User: The target is a PIN domain-containing protein from Cyanophyceae.

Target sequence: MADKIFIDTAAWIALLNSRDALHDKARLIMDNLMKQKHPLITTEFVLMEVADAISSPTVRSKTIDFIDNLLSLPILLIIPASQDLWKAGWQFYKQRPDKEWGLTESVL

Starting antibody Fv, numbered sequentially along each chain: VH: QVQLQESGGGLVQPRGSLKLSCAASGFTFSDYFMNWVRQAPGKGLEWVARIDPKSLNYATYYADSVRDRFTISRDDSQSMLYLQMNNLKTEDTGIYYCVRDWLGYDDKYWGQGTTLTVSS VL: DIQLTQSPSSLAVSAGEKVTMNCKSSQNLLFVLLEKDYLAWYRQKPGQSPKLLIYWASDRASGVPDRFTGSGSGTDFTLTISSVQAEDLAVYYCKQGNKPPTFGGGTKLEIK

Computed backbone of the complex, before any changes:
């Protein structure tokens, strides 16, 4: 049984934005994950961060369509925003000394 | 090598029940979405039900026409797929196919089909 | 539910001729993670189970001859057989893979 693979904000942005420097690499990685039958996991917190990052009026409709499609994907498990998830993520964040980890990444 | 073999079809009266089986071999059964697709006599294909692999928590989905009457299930240890059909209607008549899938990639295989006839 | 409309419903051609058949979707079929359309083509020969020909709108399944080509995007898709052979006598179905999956009504191809 294949392990669940967490998809973070940077990965979603690379997949969404065809002009992202990592777009082609992200698509190749995603194709391989699907072929190896890895289920995907993310959180509502991550998806909110994606929406915030790509929200200008000229691209807003594409971002909305992208996220709406993610909500219906059969291989993507989206963990709902919850007080328990928030509390667990906050405790994990406080225990991490590295500066590159955000709160959204910590709730996993 | 990959093989799907349906069984359990037959003649049933309206409001009756029947359970279809599909024996799978030649692949890691637990990795795949498994589906039932049916075809009424002289008609096109209609998707009936899907059960997700273990990695996606065995979630089940049904066509509206069969919801609450049919139950899809699987036994990964025996590599078996099932369809329990209750309260059968004449429009359920047709050939029922067992179908392996992973998101439409080139590993989709169909069984030979088993025939259900619902007639008074 | 997404409706797929296939045309023509039937056609008859001689061996060696080019055949084109169409599938129109009521909704855009773009699968955003791959930027590919979630549309497949199947061939069902008389008395047989359907067999996958094309997946992701244009990718040929393993063992499918080069004469079969899938094209199109969004809502409009085409299956082309560049030089029809006698074994191509079948009904051809398009299928979309979103929830719930749905099939087109089929195009019957006859060979003279």
């Amino acid at each position: 049984m294949a392990d669940k693979i967490f998809i973070d904000t940077a990965a979603w942005i690379a997949l969404l934005n065809s002009r992202d420097a990592l777009h082609d690499k992200a698509r190749l990685i995603m194709d391989n994950l699907m072929k190896q039958k890895h289920p995907l996991i993310t959180t509502e917190f991550v998806l909110m961060e994606v929406a915030d990052a790509i929200s200008s009026p000229t691209v807003r409709s594409k971002t909305i369509d992208f996220i709406d499609n993610l909500l219906s994907l059969p291989i993507l498990l989206i963990i709902p925003a919850s007080q328990d998830l928030w509390k667990a993520g906050w405790q994990f964040y406080k225990q991490r000394p590295d500066k590159e980890w955000g709160l959204t990444e910590s709730v996993l | 090598q990959v093989q799907l073999q349906e069984s359990g079809g037959g003649l049933v009266q309206p409001r009756g029940s029947l359970k279809l089986s599909c024996a799978a071999s030649g692949f890691t059964f637990s990795d795949y979405f498994m589906n039932w697709v049916r075809q009424a006599p002289g008609k096109g294909l209609e998707w009936v039900a899907r059960i997700d692999p273990k990695s996606l928590n065995y979630a089940t989905y049904y066509a509206d026409s069969v919801r609450d009457r049919f139950t899809i299930s699987r036994d990964d240890s025996q590599s078996m797929l099932y369809l329990q059909m209750n309260n059968l209607k004449t429009e359920d008549t047709g050939i029922y196919y067992c179908v392996r899938d992973w998101l439409g990639y080139d590993d989709k295989y169909w069984g030979q089909g088993t025939t259900l006839t619902v007639s008074s | 539910d997404i409706q797929l409309t296939q045309s023509p419903s039937s056609l008859a051609v001689s061996a060696g001729e080019k055949v084109t058949m169409n599938c129109k979707s009521s909704q855009n079929l773009l699968f955003v993670l791959l930027e590919k359309d979630y549309l497949a083509w199947y061939r069902q020969k008389p008395g047989q189970s359907p067999k996958l020909l094309i997946y992701w709108a244009s990718d040929r399944a393993s063992g499918v001859p080069d004469r079969f080509t899938g094209s199109g995007s969004g809502t409009d898709f085409t299956l082309t057989i560049s030089s029809v052979q006698a074994e191509d006598l079948a009904v051809y179905y398009c299928k979309q893979g979103n929830k719930p999956p749905t099939f087109g009504g089929g195009t019957k191809l006859e060979i003279k």

Reply: All structures and outcomes here are model predictions, untested by experiment.

User: What does light lysine 99 to proline do?

Reply: Predicted binding is stronger, and this mutant becomes the parent sequence. Lys99, in CDR-L3, rests against target Pro74, while proline makes no lasting contact. The contacts don't explain the gain, though proline may stiffen the loop.

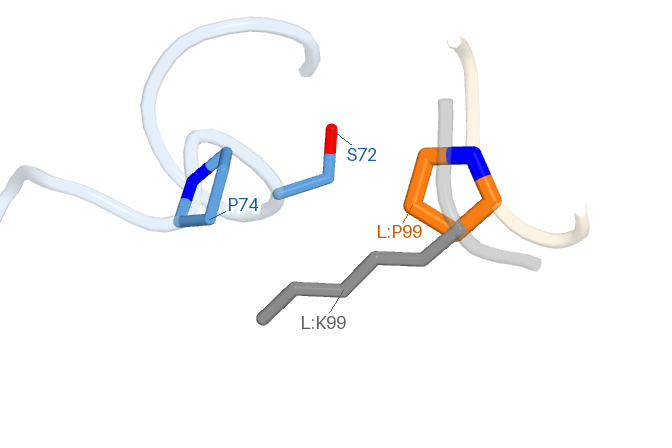
Light lysine 99 to proline near target Ser72 and Pro74, with the old side chain gray, the new orange and the target blue. Dashes in these pictures mark polar contacts in a single prediction; the text follows the consensus of the predictions, so the two can differ.

User: And heavy aspartate 31 to glutamate, arginine 50 to histidine and tryptophan 102 to lysine together?

Reply: Predicted binding is far weaker, so the parent sequence stays. Heavy Asp31 and Arg50 only graze the target, but Trp102 in CDR-H3 hydrogen-bonds to the target's Met34 backbone and lies against its Lys37 and Ile75. The mutant has no reliable pose. Trading that ring for a positive charge beside Lys37 is a plausible cause, though not an isolated one.

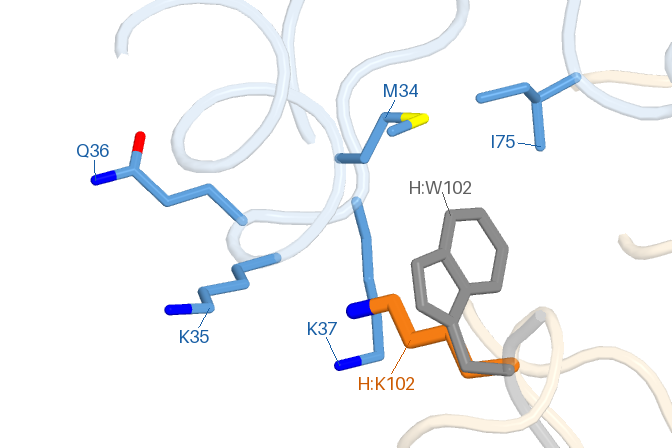
Heavy tryptophan 102 to lysine, overlaid on the parent pose by target Met34, Lys37 and Ile75.

User: What about heavy tyrosine 32 to leucine, lysine 54 to serine and tyrosine 105 to phenylalanine?

Reply: This is expected to be a much weaker binder, with an uncertain pose, and is dropped. In the parent, heavy Tyr32 touches target Lys37 and heavy Lys54 touches target Met1. Heavy Tyr105 lies along target Met34 and Lys35 and hydrogen-bonds to target Asp31. Phenylalanine lacks its hydroxyl, but any of the swaps could contribute.

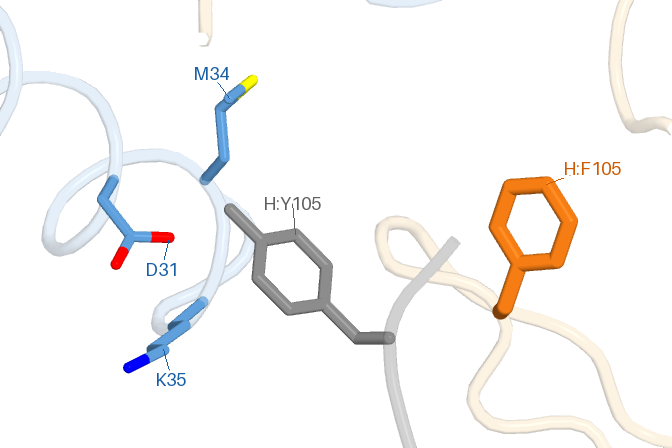
Heavy tyrosine 105 to phenylalanine, overlaid on the parent pose by target Asp31, Met34 and Lys35.

User: Heavy lysine 108 to aspartate?

Reply: Predicted binding is weaker, and the swap is not kept. Neither side chain at this CDR-H3 position holds onto the target, so the effect seems indirect. Heavy Tyr105 loses its hydrogen bond to the target's Asp31 backbone, although heavy Arg50 and Leu103 gain contact with target Pro74.

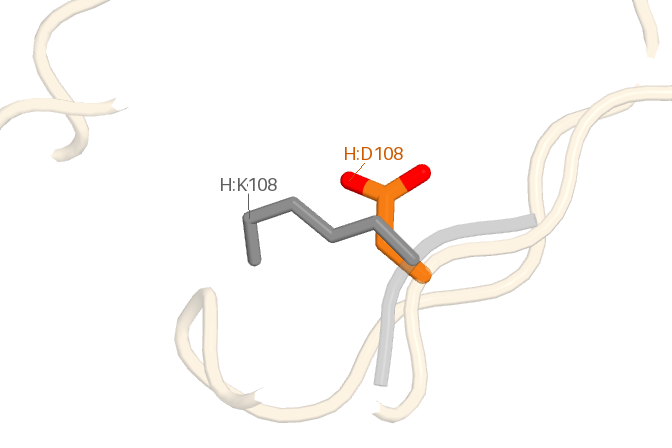
Heavy lysine 108 to aspartate, with no target residue close enough to draw.

User: Suppose we combine heavy tyrosine 32 to glycine, heavy leucine 103 to threonine and light phenylalanine 31 to glutamate?

Reply: A far weaker binder is expected, and the parent sequence stands. Heavy Tyr32 meets target Lys37, heavy Leu103 covers target Met34 and Ile75, and light Phe31 covers target Met34 and Leu73. The replacements are smaller or more polar, probably a poor match for this largely greasy surface. No dependable pose emerges, and the swaps' effects can't be separated.

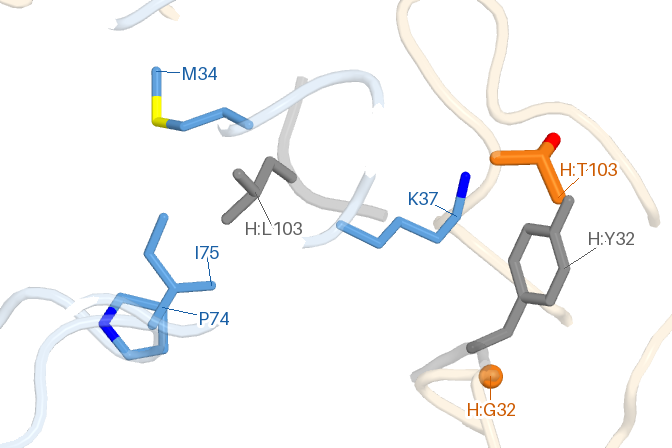
Heavy leucine 103 to threonine and tyrosine 32 to glycine, overlaid on the parent pose by target Met34, Lys37 and Ile75.

User: Heavy serine 30 to aspartate?

Reply: Predicted binding is about the same, so nothing is carried forward. Neither residue at this CDR-H1 position makes lasting contact with the target.

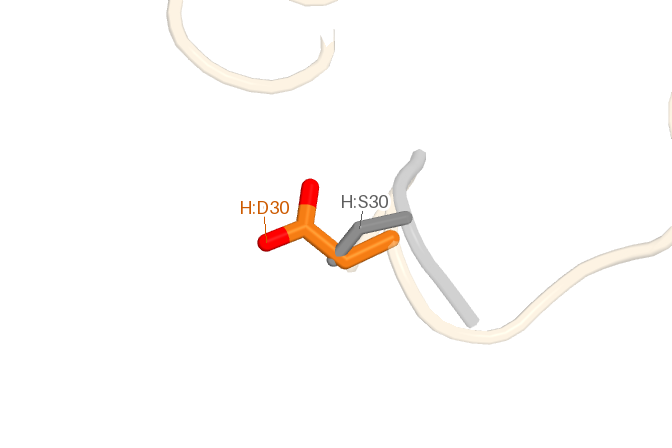
Heavy serine 30 to aspartate, with no target residue in range.

User: And that swap with heavy aspartate 31 to tyrosine and light tyrosine 38 to leucine?

Reply: This mutant is expected to be a stronger binder, and all three swaps enter the parent sequence. Heavy Tyr31 only brushes target Lys37, as aspartate does, and the other two positions stay off the target. The difference may lie in CDR-H2: heavy Ser55 leaves target Met1 to hydrogen-bond with the Pro74 backbone, while heavy Leu56 moves from target Ile75 and Leu77 to Ser72.

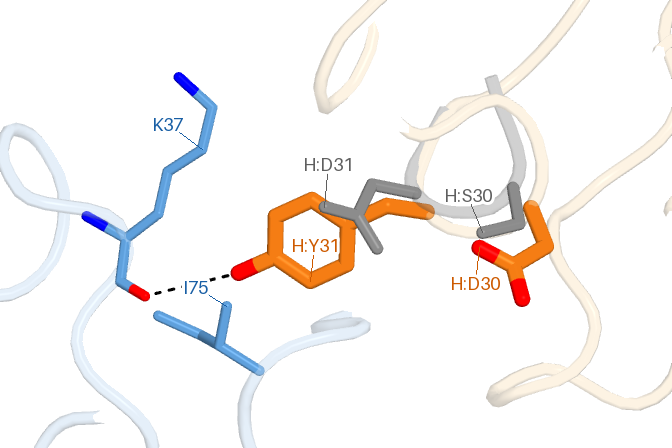
Heavy aspartate 31 to tyrosine and serine 30 to aspartate near target Lys37 and Ile75, with the old binder overlaid on the new pose.

User: How does light leucine 34 to glutamine fare?

Reply: Predicted binding is much weaker, and leucine stays. From CDR-L1 it presses on Met30, Asp31 and Met34 of a target helix. With glutamine the pose becomes unreliable, suggesting that a polar amide is ill suited to those methionines.

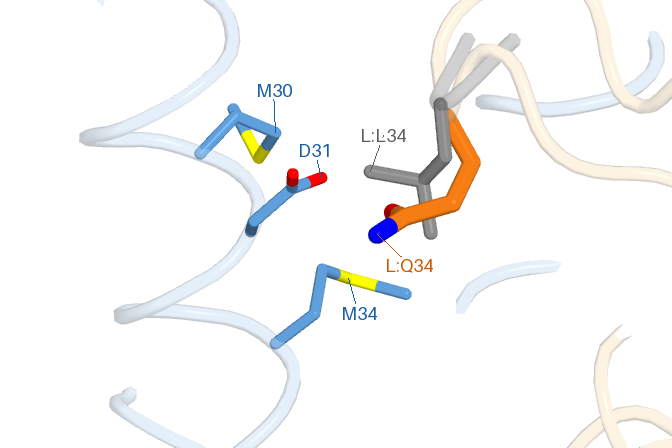
Light leucine 34 to glutamine, overlaid on the parent pose by target Met30, Asp31 and Met34.

User: What if heavy tyrosine 31 goes back to aspartate?

Reply: That is expected to be a weaker binder, so tyrosine remains. Aspartate grazes target Met1 and Lys37, and the pose shifts: heavy Ser55 loses its bond to target Pro74, and heavy Leu56 returns to target Ile75 and Leu77. Tyr31 therefore seems to help by influencing how the antibody sits.

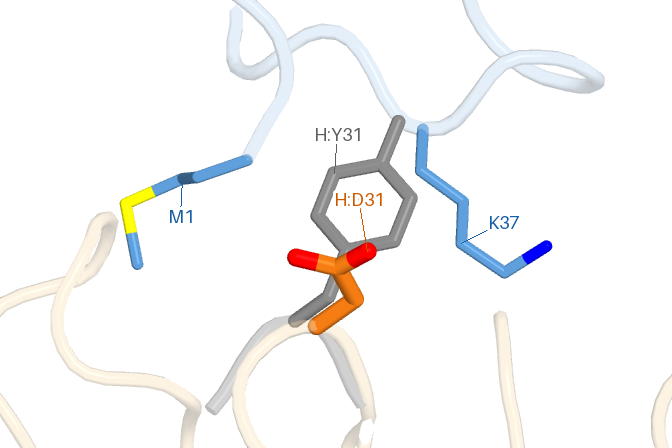
Heavy tyrosine 31 to aspartate near target Met1 and Lys37, with the old binder overlaid on the new pose.

User: And heavy lysine 108 to aspartate on the current parent?

Reply: Here predicted binding is stronger, giving a new parent sequence. The position still makes no lasting contact, but heavy Tyr32 gains a hydrogen bond to target Lys37, heavy Trp102 gains one to the target's Met34 backbone, and heavy Pro53 reaches target Pro74. Given its earlier result, the swap's effect apparently depends on the surrounding sequence and pose.

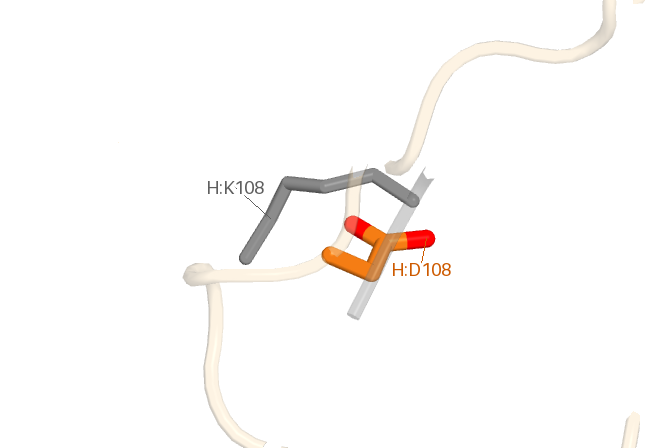
Heavy lysine 108 to aspartate, with no target residue nearby.

User: Heavy serine 55 to arginine?

Reply: Predicted binding hardly changes, and serine stays. Arginine still touches target Pro74 but gives up the hydrogen bond to its backbone, so that bond looks dispensable.

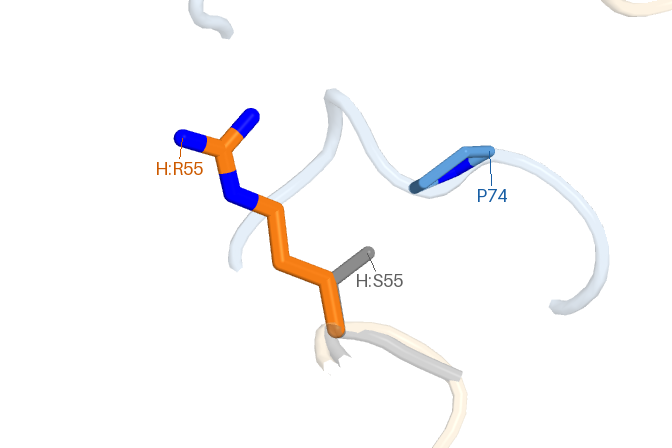
Heavy serine 55 to arginine beside target Pro74.

User: Heavy serine 55 to threonine?

Reply: It is expected to bind about equally well and is not adopted. Threonine also has a hydroxyl, and keeps both the bond and the contact with target Pro74.

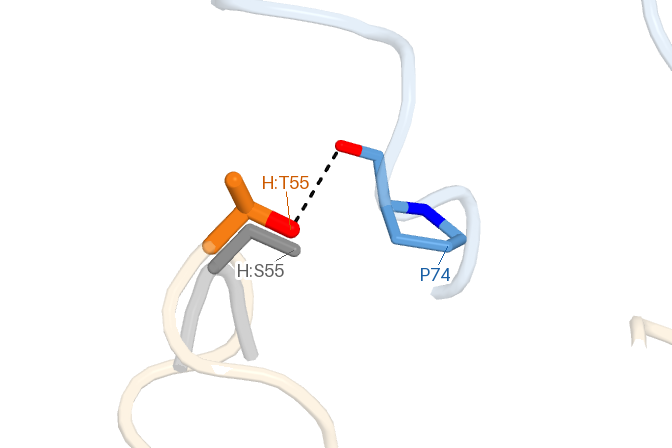
Heavy serine 55 to threonine beside target Pro74.

User: What about light valine 32 to isoleucine?

Reply: Predicted binding is far weaker, so valine is retained. Both fit against target Lys62, Asp65 and Phe66, with a backbone hydrogen bond to target Asn69, so these contacts don't explain the drop. The extra carbon may nudge the antibody, since heavy Pro53, heavy Leu103 and light Leu33 lose contacts while other residues gain some.

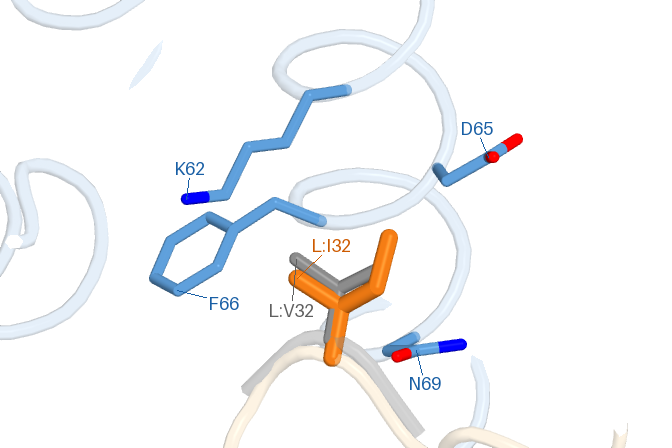
Light valine 32 to isoleucine by target Lys62, Asp65, Phe66 and Asn69.

User: Light leucine 33 to glycine?

Reply: A much weaker binder is expected, and the swap is discarded. Leucine nestles among target Met30, Phe66, Asn69 and Leu70, its backbone bonded to Asn69. Glycine loses that bond and only skims target Leu15 and Phe66, probably leaving a hydrophobic hollow unfilled.

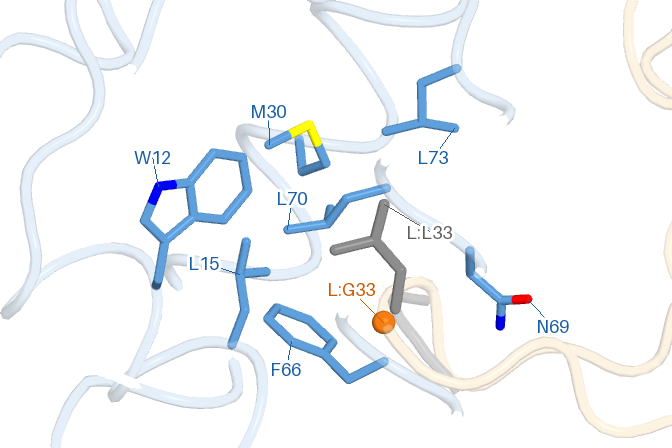
Light leucine 33 to glycine among target Leu15, Met30, Phe66, Asn69 and Leu70.

User: Light glutamate 35 to isoleucine?

Reply: Predicted binding is weaker, and glutamate stays. It forms a salt bridge with target Arg27 and a hydrogen bond with target His23. Isoleucine still touches Arg27 but can make neither, which likely contributes to the loss. Heavy Tyr32 and Trp102 also lose their hydrogen bonds.

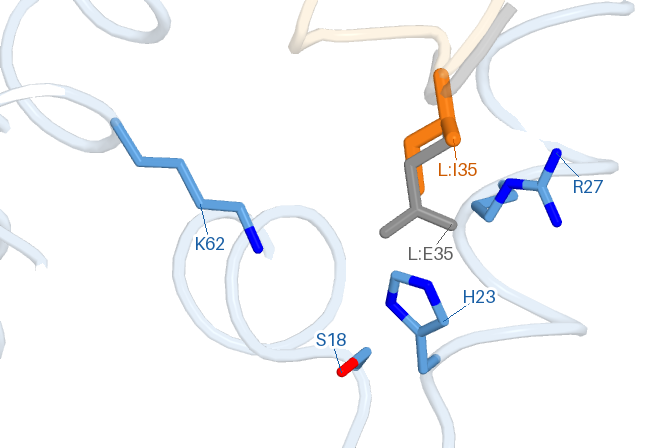
Light glutamate 35 to isoleucine by target His23 and Arg27.

User: And heavy tyrosine 105 to asparagine with light leucine 33 to glutamine and light glutamate 35 to aspartate?

Reply: This mutant is expected to be a far weaker binder, has no trustworthy pose and is set aside. Asparagine lacks the ring that lies on target Met34 and Lys35, glutamine brings polarity to the site by target Phe66 and Leu70, and the shorter aspartate may not reach target Arg27. No single swap can be blamed.

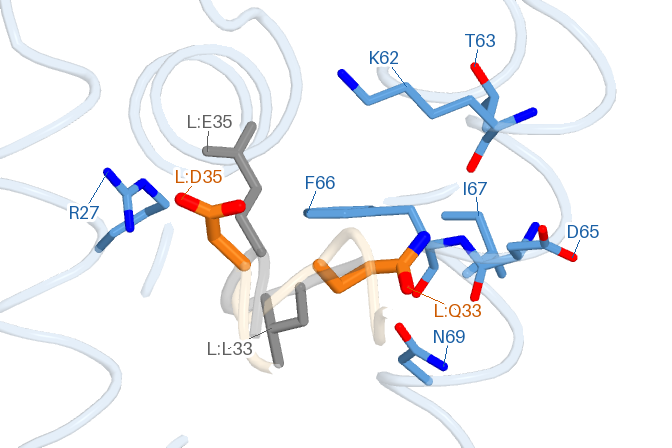
Light leucine 33 to glutamine and glutamate 35 to aspartate, overlaid on the parent pose by target Arg27, Phe66 and Asn69.

User: Which design is best overall?

Reply: The current parent sequence, whose predicted binding is far stronger than the start's. It carries heavy Asp30, Tyr31 and Asp108 with light Leu38 and Pro99.

Final sequence: VH: QVQLQESGGGLVQPRGSLKLSCAASGFTFDYYFMNWVRQAPGKGLEWVARIDPKSLNYATYYADSVRDRFTISRDDSQSMLYLQMNNLKTEDTGIYYCVRDWLGYDDDYWGQGTTLTVSS VL: DIQLTQSPSSLAVSAGEKVTMNCKSSQNLLFVLLEKDLLAWYRQKPGQSPKLLIYWASDRASGVPDRFTGSGSGTDFTLTISSVQAEDLAVYYCKQGNPPPTFGGGTKLEIK

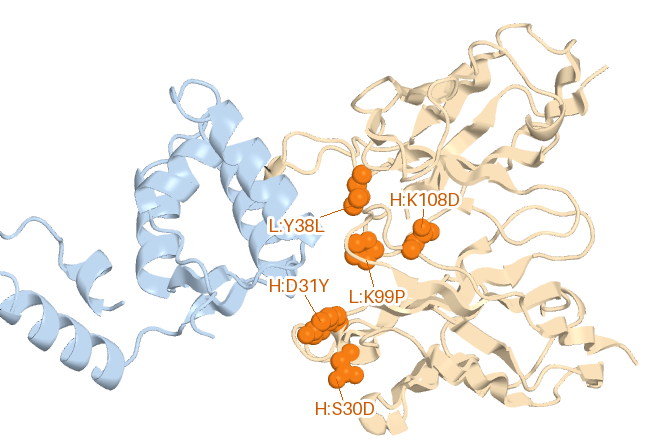
The final complex, target pale blue and binder pale orange, with side chains that differ from the start as orange spheres.

User: So what does this target want from a binder?

Reply: The predictions favor a close hydrophobic fit from CDR-L1: light Val32 by target Phe66, Leu33 between target Met30 and Leu70, and Leu34 on the target's Met30 and Met34. Beside them, they favor an acidic light Glu35 reaching target Arg27 and His23.

On the heavy chain, they favor keeping aromatic, hydrogen-bonding Tyr32, Trp102 and Tyr105 along the target's Asp31 to Lys37 stretch, and hydrophobic Leu103 on target Leu73 and Pro74, though these change only in combined mutants. Heavy position 55 is tolerant. Gains come from positions that touch the target little or not at all, and can depend on the rest of the sequence.

The swaps to avoid are those that enlarge light Val32, strip the side chain from light Leu33, make light Leu34 polar or replace the charge of light Glu35 with a hydrophobic group.